Engineer: The target is a DUF721 domain-containing protein from the Patescibacteria group: MIEIKDLLLNFRNILLTEDLKKDLIIKIIFSIAGIQLKREDVKIQNGVLYLSTKPIYKNEIFIKQKEILSNLKQELGKKSPIEIR

The starting antibody Fv, numbered sequentially along each chain, is: VH: EVQLVQSGAEVKKPGASVKVSCKASGYSSYLAAMHWVRQAPGQGLEWIGGIFRLLDAAKYRQKFQGRVTMTADTSTSTVYMELSSLRSEDTAVYYCARNKIIWDGDLLDLGMAVWGQGTLVTVSS VL: DVQVTQSPSSLSASVGDRVTITCRSSQSITDSNGYNLLSWYLHKPGKAPQLLIYEASNRASGVPDRFSGSGSGTDFTLTISSLQPEDFATYYCMQDYTGPETFGQGTKVEIK

Co-folded model of the target and the binder:
């Protein structure tokens, strides 16, 4: 198991785990919508991104979903979620 | 398609600090390491350190530890390198470079494929 | 730290020559998946470095096929099959198997 500090300087040891993918999604959502989520708020299943957070936050994220999904596509390519629910 | 644009040349006195910026045009990937590399006159390339944007975590070559700080500003797609306690041997061209990871079934590391234009830092009394 | 050492430090060659540069690391830089974590860069004065080869043998996008890389473990080679006028430059190998990343000292390829 490669520790997170080792990931900084050697991309070969990065395993794109579910947790790292969630961290990427959280970072992009914060950048675009200004809403800070935690890993437990995010679930990816069958190409769909599920959010478990307050309705007001979900609505704000949903309004900006096209930009969020576009940025996710640029990072993850074929592995990117295609829909937010 | 990403271009890296660095701040302009700097002239500093010994003991001062310098902060060099490196701005990505277009979308600035979080699955990327941003590196700083310098070349002093008559010398080879020297890695200074890097920052992994997703984790906002930096690592430095030991000889610069305590004198260098690397930070990222996500709102402006800009990374910074600040070098303090400058000496004449810090005179060099400073480059930023991006090493992007592409996820397409396997993890692909494409090396430092995108470089900034370089920033000359001159330290003289 | 892992050190990488290039040979030769400089060479003189003519257009059309076959050029070979070697890079030797102080320890194996082959990772657990079999990837050789060595890259090659070209550098000309006044210009940014240019990536030529990554993972020891993969040509970067836009790099002419006269450039090839080979090797594994500790011993690596960059070959220019037919030297062109634009290839007179300094060449660097770099390892990123473990931090800190380290460059070789460079090989200057000059006009004979």
């Amino acid at each position: 198991m490669i520790e997170i500090k080792d990931l900084l300087l050697n991309f070969r040891n990065i395993l794109l785990t579910e947790d790292l993918k969630k961290d990427l999604i959280i970072k992009i959502i914060f950048s675009i919508a200004g809403i800070q989520l935690k890993r437990e708020d995010v679930k990816i299943q069958n190409g769909v991104l599920y959010l478990s957070t307050k309705p007001i936050y979900k609505n704000e994220i949903f309004i900006k979903q096209k930009e969020i999904l576009s940025n996710l596509k640029q990072e993850l390519g074929k592995k990117s979620p295609i829909e937010i629910r | 398609e990403v271009q890296l644009v660095q701040s302009g040349a700097e002239v500093k006195k010994p003991g001062a600090s310098v902060k060099v910026s490196c701005k990505a045009s277009g979308y600035s990937s979080y699955l990327a390491a941003m590196h700083w590399v310098r070349q002093a006159p008559g010398q080879g390339l020297e890695w200074i350190g890097g920052i992994f944007r997703l984790l906002d975590a930096a690592k430095y070559r030991q000889k610069f530890q305590g004198r260098v700080t690397m930070t990222a500003d996500t709102s402006t797609s800009t990374v910074y390198m600040e070098l303090s306690s400058l000496r004449s041997e810090d005179t060099a061209v400073y480059y930023c470079a991006r090493n992007k990871i592409i996820w397409d079934g396997d993890l692909l590391d494409l090396g430092m494929a995108v470089w900034g234009q370089g920033t000359l830092v001159t330290v003289s009394s | 730290d892992v050190q990488v050492t290039q040979s030769p430090s400089s060479l003189s060659a003519s257009v059309g020559d076959r050029v070979t540069i070697t890079c030797r690391s102080s320890q194996s830089i082959t990772d657990s998946n079999g990837y050789n974590l060595l890259s090659w860069y070209l550098h000309k004065p006044g210009k940014a470095p240019q990536l030529l080869i990554y993972e020891a043998s993969n040509r970067a996008s836009g790099v002419p096929d006269r450039f090839s890389g080979s090797g594994s473990g500790t011993d690596f080679t960059l070959t220019i099959s037919s030297l062109q006028p634009e290839d007179f430059a300094t060449y660097y190998c770099m390892q990123d198997y473990t931090g800190p990343e380290t460059f070789g000292q460079g090989t200057k390829v000059e006009i004979k």

Analyst: All structures and binding effects here are predicted, and none is measured.

Engineer: Is there any binding benefit from heavy S28R/N99Y?

Analyst: None. It's a large predicted liability. In CDR-H1, heavy R28 gains hydrogen bonds to target S31 and N71, but neighbouring heavy Y27 loses its hold on target N71 and E75. In CDR-H3, heavy N99 rests against target F11, whereas the tyrosine just grazes target R12. Either substitution could be responsible.

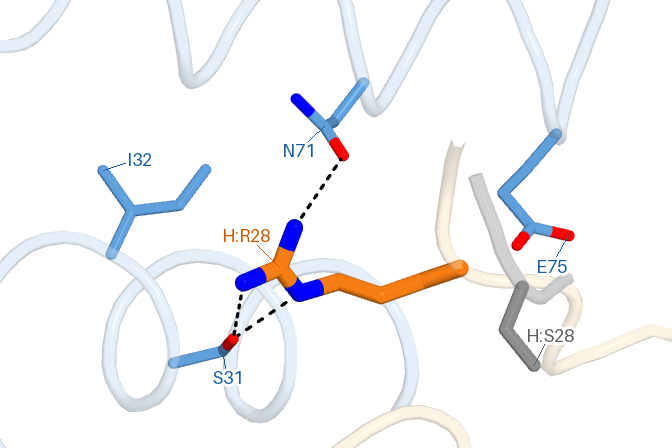
Heavy S28R, with the old side chain gray, the new one orange, and target S31, I32, N71 and E75 blue. Here and below, any dashes link polar atoms that lie close in one sampled model; some don't hold up in repeat predictions, and the text doesn't count them.

Engineer: Does the heavy F52M/N99R mutant bind more tightly than the running best, still the starting design?

Analyst: No, less tightly, as modelled. Heavy F52 in CDR-H2 covers target L8, F11 and I14, while methionine keeps only F11. Heavy R99 leaves target F11 and brings a positive charge near target R12. Reduced hydrophobic cover and charge repulsion are both plausible causes.

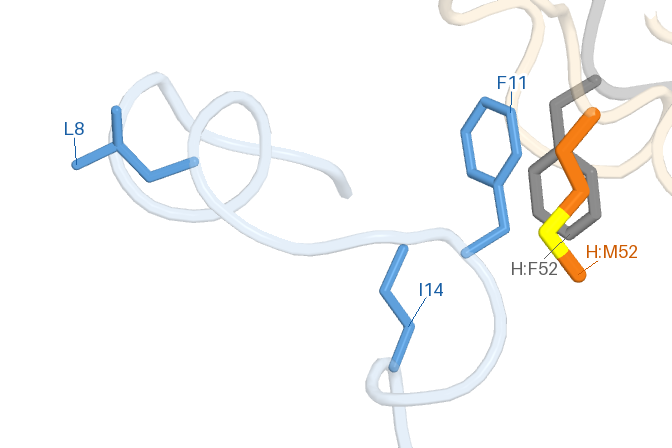
Heavy F52M with target L8, F11 and I14.

Engineer: Would the binder bind better or worse after heavy Y27H?

Analyst: Worse, by prediction. The tyrosine lies along target N71, Q74 and E75 and hydrogen-bonds to E75. Histidine contacts and hydrogen-bonds to target Q74 alone, so its smaller, more polar ring seems to cover too little of this helix.

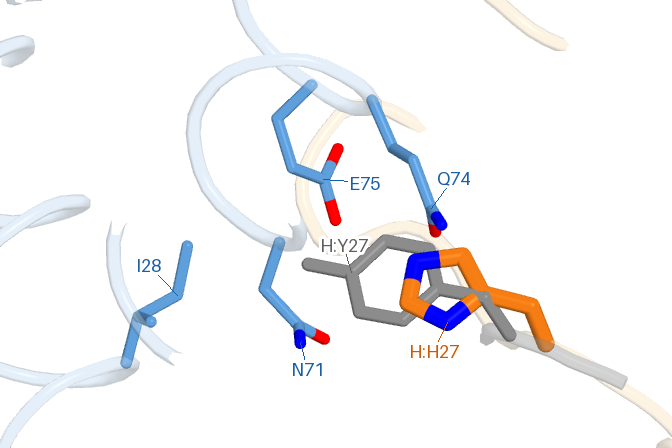
Heavy Y27H with target I28, N71, Q74 and E75.

Engineer: Any binding benefit from light Y97F?

Analyst: No predicted benefit, no harm. Light Y97 in CDR-L3 has a backbone hydrogen bond with target N10, and the phenylalanine has no lasting target contact. That bond apparently contributes little. The tyrosine stays.

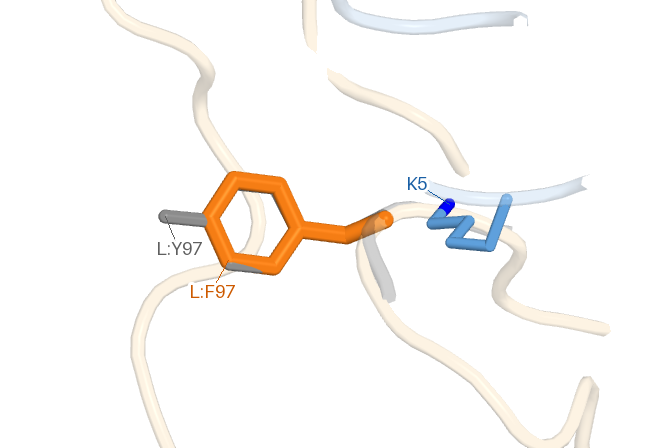
Light Y97F with target K5, the old binder overlaid on the new pose.

Engineer: Does the heavy L55Y mutant bind more tightly than the running best?

Analyst: Yes, more tightly in the prediction, and it becomes the running best. The CDR-H2 leucine only brushes target I4, L7 and L20. Tyrosine settles against target L7, L20 and D23 and hydrogen-bonds to D23. A long ring with a polar tip seems well suited to a hydrophobic patch edged by an acid.

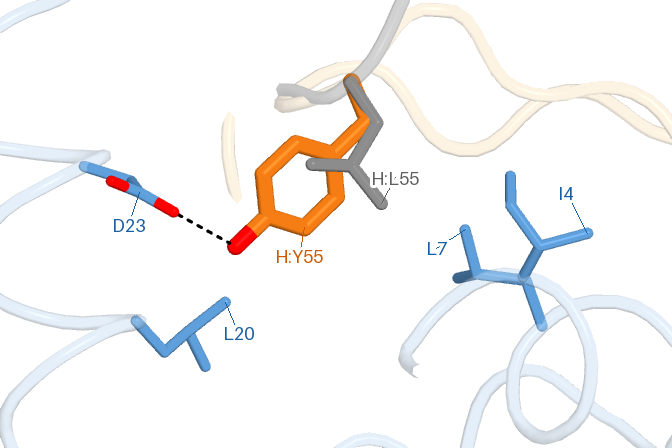
Heavy L55Y with target I4, L7, L20 and D23.

Engineer: Would binding be better or worse after light Y97R/E101Y?

Analyst: Neither, it's expected to be similar, so the pair is set aside. Light R97 keeps the backbone hydrogen bond with target N10. Light E101 hardly reaches target F11, while the tyrosine leans on target L9 and bonds to the backbone of L9 and N10. Losses may offset this: heavy F52 leaves target L7, heavy K59 leaves target F11, and light G99 loses its backbone bond to target L9.

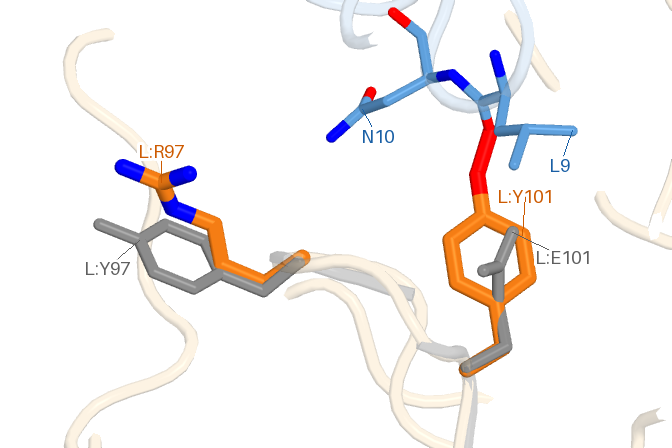
Light Y97R/E101Y with target L9 and N10, the old binder overlaid on the new pose.

Engineer: Does light T98V bring any binding benefit?

Analyst: No computed benefit and no harm, so threonine stays. It skims target L9 and N10, while valine makes no persistent contact. Heavy F52 again parts from target L7, and light G99 loses its bond to target L9, at no evident cost.

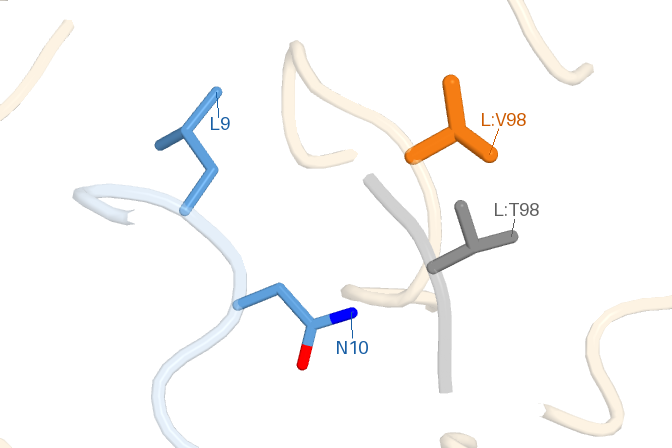
Light T98V with target L9 and N10.

Engineer: Does the heavy N99D/L110F mutant bind more tightly than the running best?

Analyst: Yes, it's predicted to, and both substitutions join heavy L55Y. Neither old CDR-H3 residue has a stable target contact by this stage. Heavy D99 forms a salt bridge with target R12, which heavy F110 only grazes. Light E55 gives up its own bridge to that arginine, and heavy W103 leaves target K79. The new charge pair is the likelier contributor, though it isn't tested alone.

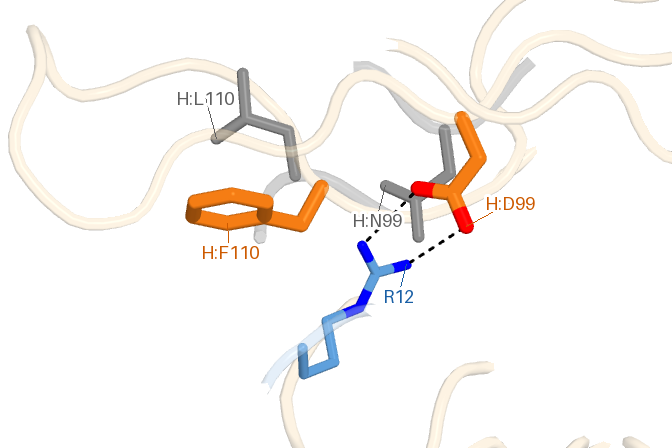
Heavy N99D/L110F with target R12.

Engineer: Would the binder do better or worse after heavy I101G?

Analyst: Worse, in modelled binding. The isoleucine sits against target F11, and glycine has no side chain to replace it. The salt bridge with target R12 also passes from heavy D99 back to light E55. Besides removing hydrophobic contact, glycine may loosen CDR-H3.

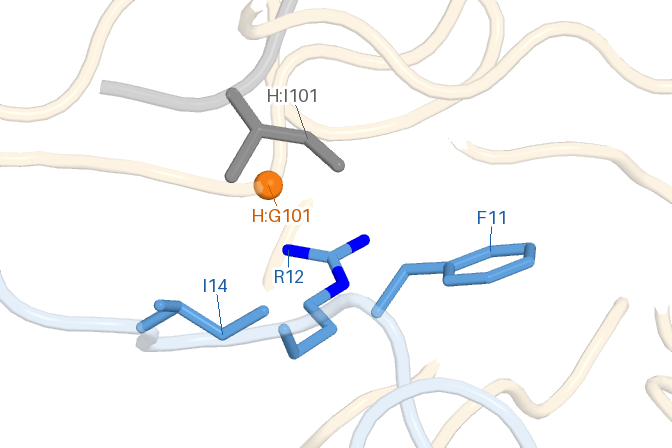
Heavy I101G with target F11, R12 and I14.

Engineer: Any binding benefit from heavy S29E/I102K?

Analyst: Neither benefit nor harm is predicted, and the running best stands. Heavy S29 hydrogen-bonds to target E75, whereas glutamate puts a like charge against it. Heavy Y30 also loses a hydrogen bond to target S31. Heavy position 102 has no settled contact with either side chain. These contacts don't explain why the pair is tolerated.

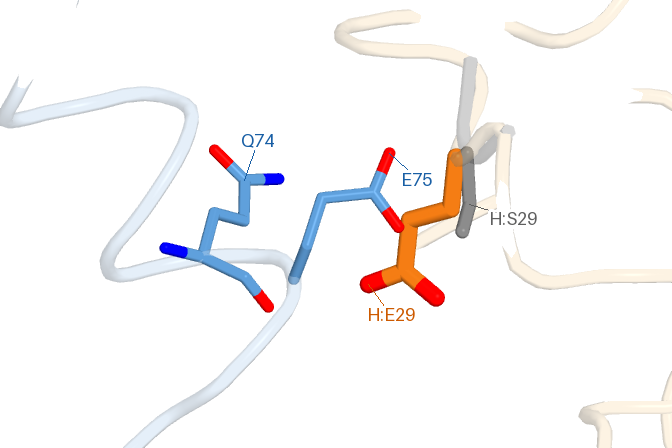
Heavy S29E with target Q74 and E75.

Engineer: Does the heavy L54V/K59D mutant bind more tightly than the running best?

Analyst: No, less tightly by prediction. In CDR-H2, heavy L54 spans target L20, D23, L24 and K27, but the shorter valine reaches only D23 and L24. Heavy K59 lies against target L8 and F11 and bonds to the L8 backbone, while aspartate touches target K5 instead. The bridge from heavy D99 to target R12 also goes. Lost reach at either position may outweigh the new contacts that form elsewhere.

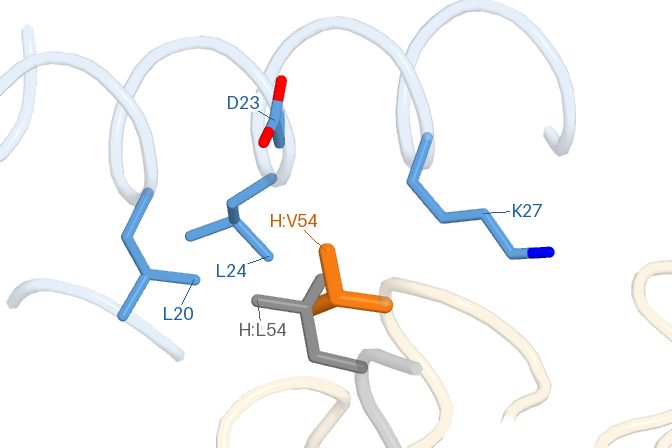
Heavy L54V with target L20, D23, L24 and K27.

Engineer: Would binding be better or worse after heavy L31K?

Analyst: Far worse, according to the prediction. Heavy L31 in CDR-H1 rests on target L24 and has a backbone hydrogen bond with target E75. The mutant can't be placed reliably on the target, so its contacts are unknown. A charge may be costly in this largely hydrophobic spot.

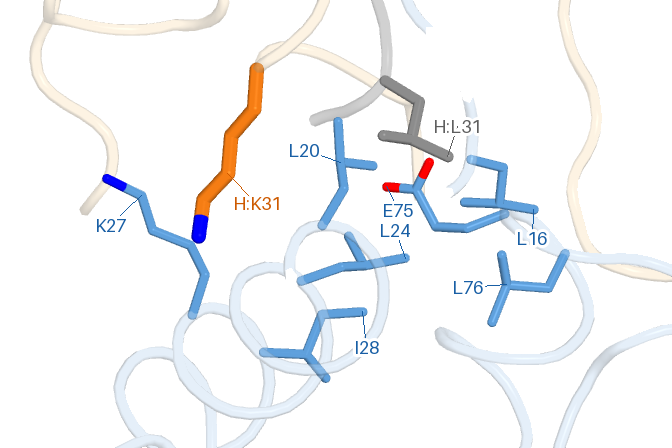
Heavy L31K overlaid on the earlier design's pose, with target L16, L20, L24, K27, I28, E75 and L76.

Engineer: Is there a binding benefit from heavy Y55I?

Analyst: None. It's a severe predicted liability. The tyrosine here contacts target I4 and D23 and hydrogen-bonds to D23, while isoleucine scarcely reaches target L20 and D23. Heavy L31 also loses its bond to target E75, and heavy L54 leaves target K27. With leucine and isoleucine both behind tyrosine, hydrophobicity alone seems insufficient.

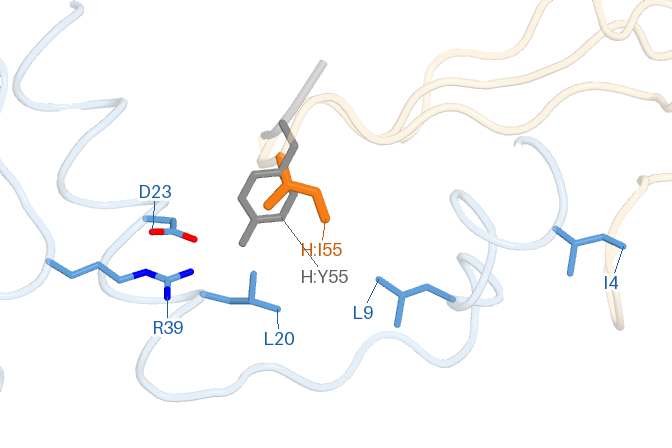
Heavy Y55I with target I4, L9, L20, D23 and R39.

Engineer: Does the heavy L31V/H35Y mutant hold the target more tightly than the running best?

Analyst: No, less tightly, as computed. Heavy V31 keeps target L24 but loses the leucine's contact and backbone bond with target E75. Heavy H35 touches target F11, while the tyrosine finds no stable partner. The binder shifts, and target R12 trades its bridges with heavy D99 and light D96 for light E55. Either size change could drive that movement.

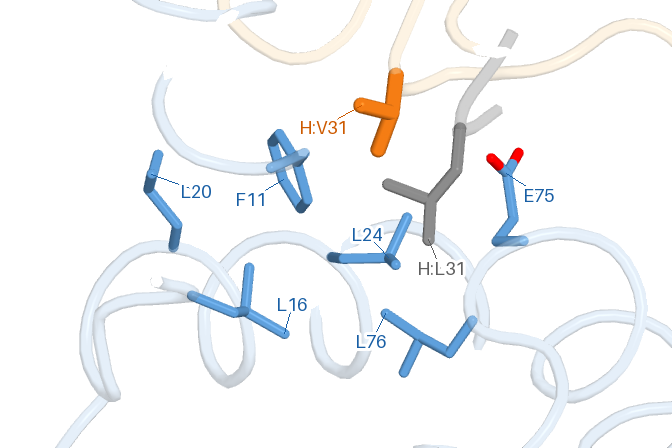
Heavy L31V with target F11, L16, L20, L24, E75 and L76.

Engineer: Would the binder bind better or worse after heavy W103Y?

Analyst: Neither, it's predicted to be similar, and tryptophan stays. Heavy W103 in CDR-H3 lies on target I14, L16 and L20 and bonds to the I14 backbone. Tyrosine merely brushes target L16. Heavy I101 picks up target I14, which may partly compensate.

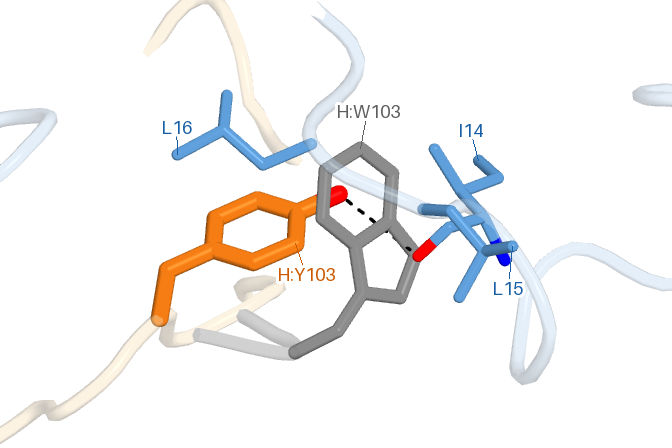
Heavy W103Y with target I14, L15 and L16, the old binder overlaid on the new pose.

Engineer: Any binding benefit from heavy Y27F/light E101W?

Analyst: Yes, a predicted benefit, and both enter the running best. Heavy F27 still covers target N71, Q74 and E75, without the tyrosine's hydrogen bond. Where light E101 only grazes target F11, tryptophan nestles against target L9 and F11. Heavy H35 and K59 leave target F11 as heavy D99 meets it. Added hydrophobic cover is a plausible reason, but the effects of the two substitutions aren't separated.

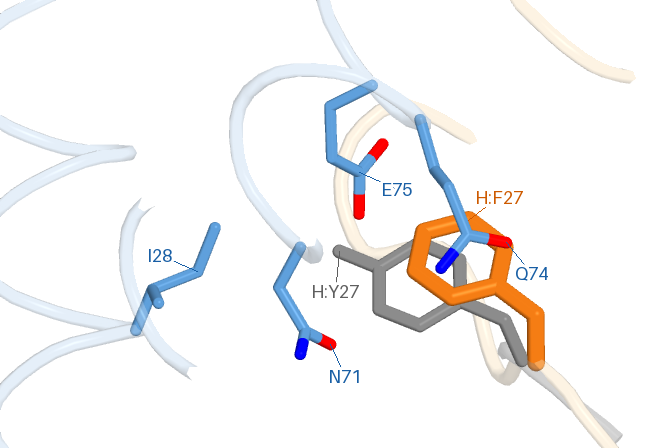
Heavy Y27F with target I28, N71, Q74 and E75.

Engineer: Does the light G99A mutant bind more tightly than the running best?

Analyst: No, it's expected to bind less tightly. The CDR-L3 glycine bonds backbone to backbone with target L9, which alanine hardly touches. Heavy F52 and W103 also lose target I14. Earlier mutants shed that backbone bond harmlessly, so the cost may lie in a wider disturbance from the added methyl group.

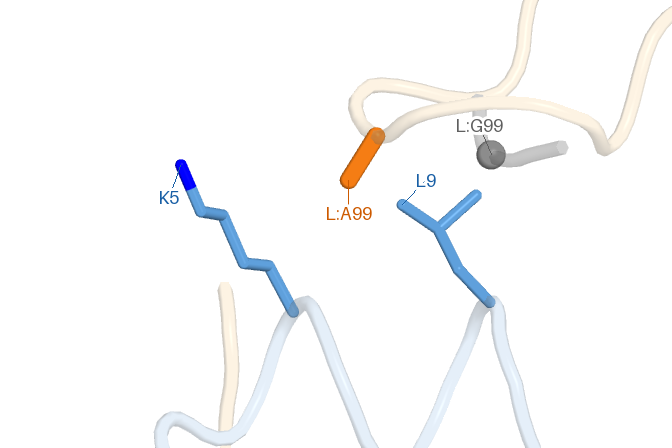
Light G99A with target K5 and L9.

Engineer: Would binding be better or worse after heavy G50W/light W101M?

Analyst: Worse, as modelled. Light M101 loses the tryptophan's hold on target L9 and F11. In CDR-H2, heavy G50 skims target L8, and the much larger tryptophan still only skims L8 and F11. The binder shifts, separating heavy Y30 from target S31 and heavy L31 from target E75. Crowding, lost aromatic contact or both could be responsible.

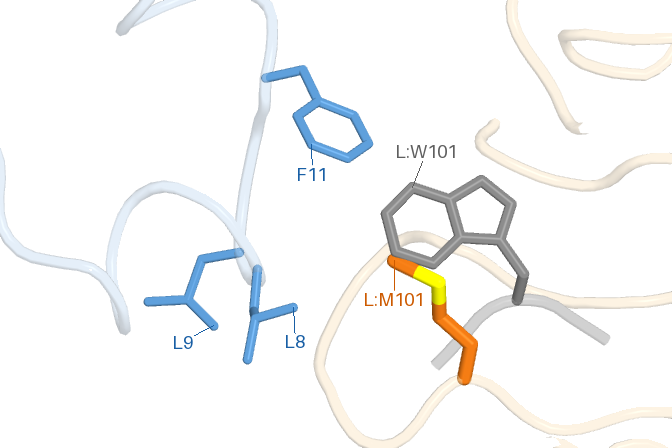
Light W101M with target L8, L9 and F11.

Engineer: Which design is best overall?

Analyst: The one with heavy Y27F/L55Y/N99D/L110F and light E101W. It is predicted to bind far better than the start, with a confidently modelled interface: VH: EVQLVQSGAEVKKPGASVKVSCKASGFSSYLAAMHWVRQAPGQGLEWIGGIFRLYDAAKYRQKFQGRVTMTADTSTSTVYMELSSLRSEDTAVYYCARDKIIWDGDLLDFGMAVWGQGTLVTVSS VL: DVQVTQSPSSLSASVGDRVTITCRSSQSITDSNGYNLLSWYLHKPGKAPQLLIYEASNRASGVPDRFSGSGSGTDFTLTISSLQPEDFATYYCMQDYTGPWTFGQGTKVEIK

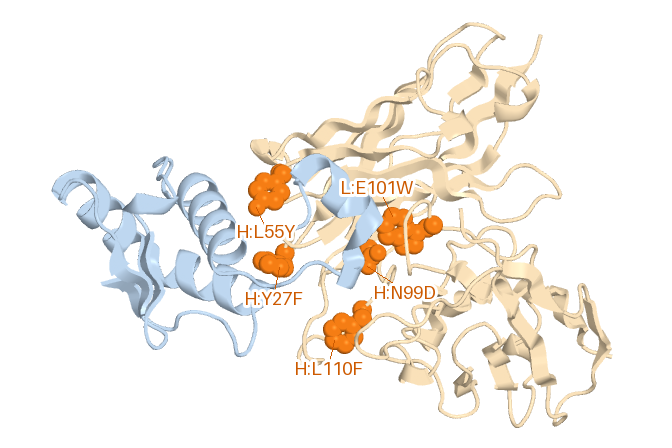
The whole final complex, with the target pale blue, the binder pale orange and the side chains that differ from the start as orange spheres.

Engineer: What does this target want from a binder?

Analyst: The predictions favor hydrophobic cover over target L7, L9, F11 and I14, supplied by heavy F52, heavy I101 and light W101. Along the target helix bearing L20, D23 and L24, they favor leucines at heavy 31 and 54 and, most clearly, tyrosine at heavy 55, which combines packing with a hydrogen bond. At heavy 27, phenylalanine or tyrosine spans target N71, Q74 and E75.

Complementary charges surround these patches: heavy D99 and light D96 meet target R12, heavy D56 meets target K27, and heavy K100 meets target E75. Of those, only heavy 99 is varied, and its preference, like those at heavy 52, heavy 54 and light 101, rests on paired substitutions. Heavy 29, 102 and 103 and light 97 and 98 tolerate the changes tried.

For predicted binding, avoid lysine at heavy 31, isoleucine at heavy 55, histidine at heavy 27 and glycine at heavy 101. Large side chains at heavy 99 are suspect, and light 99 is best left as glycine.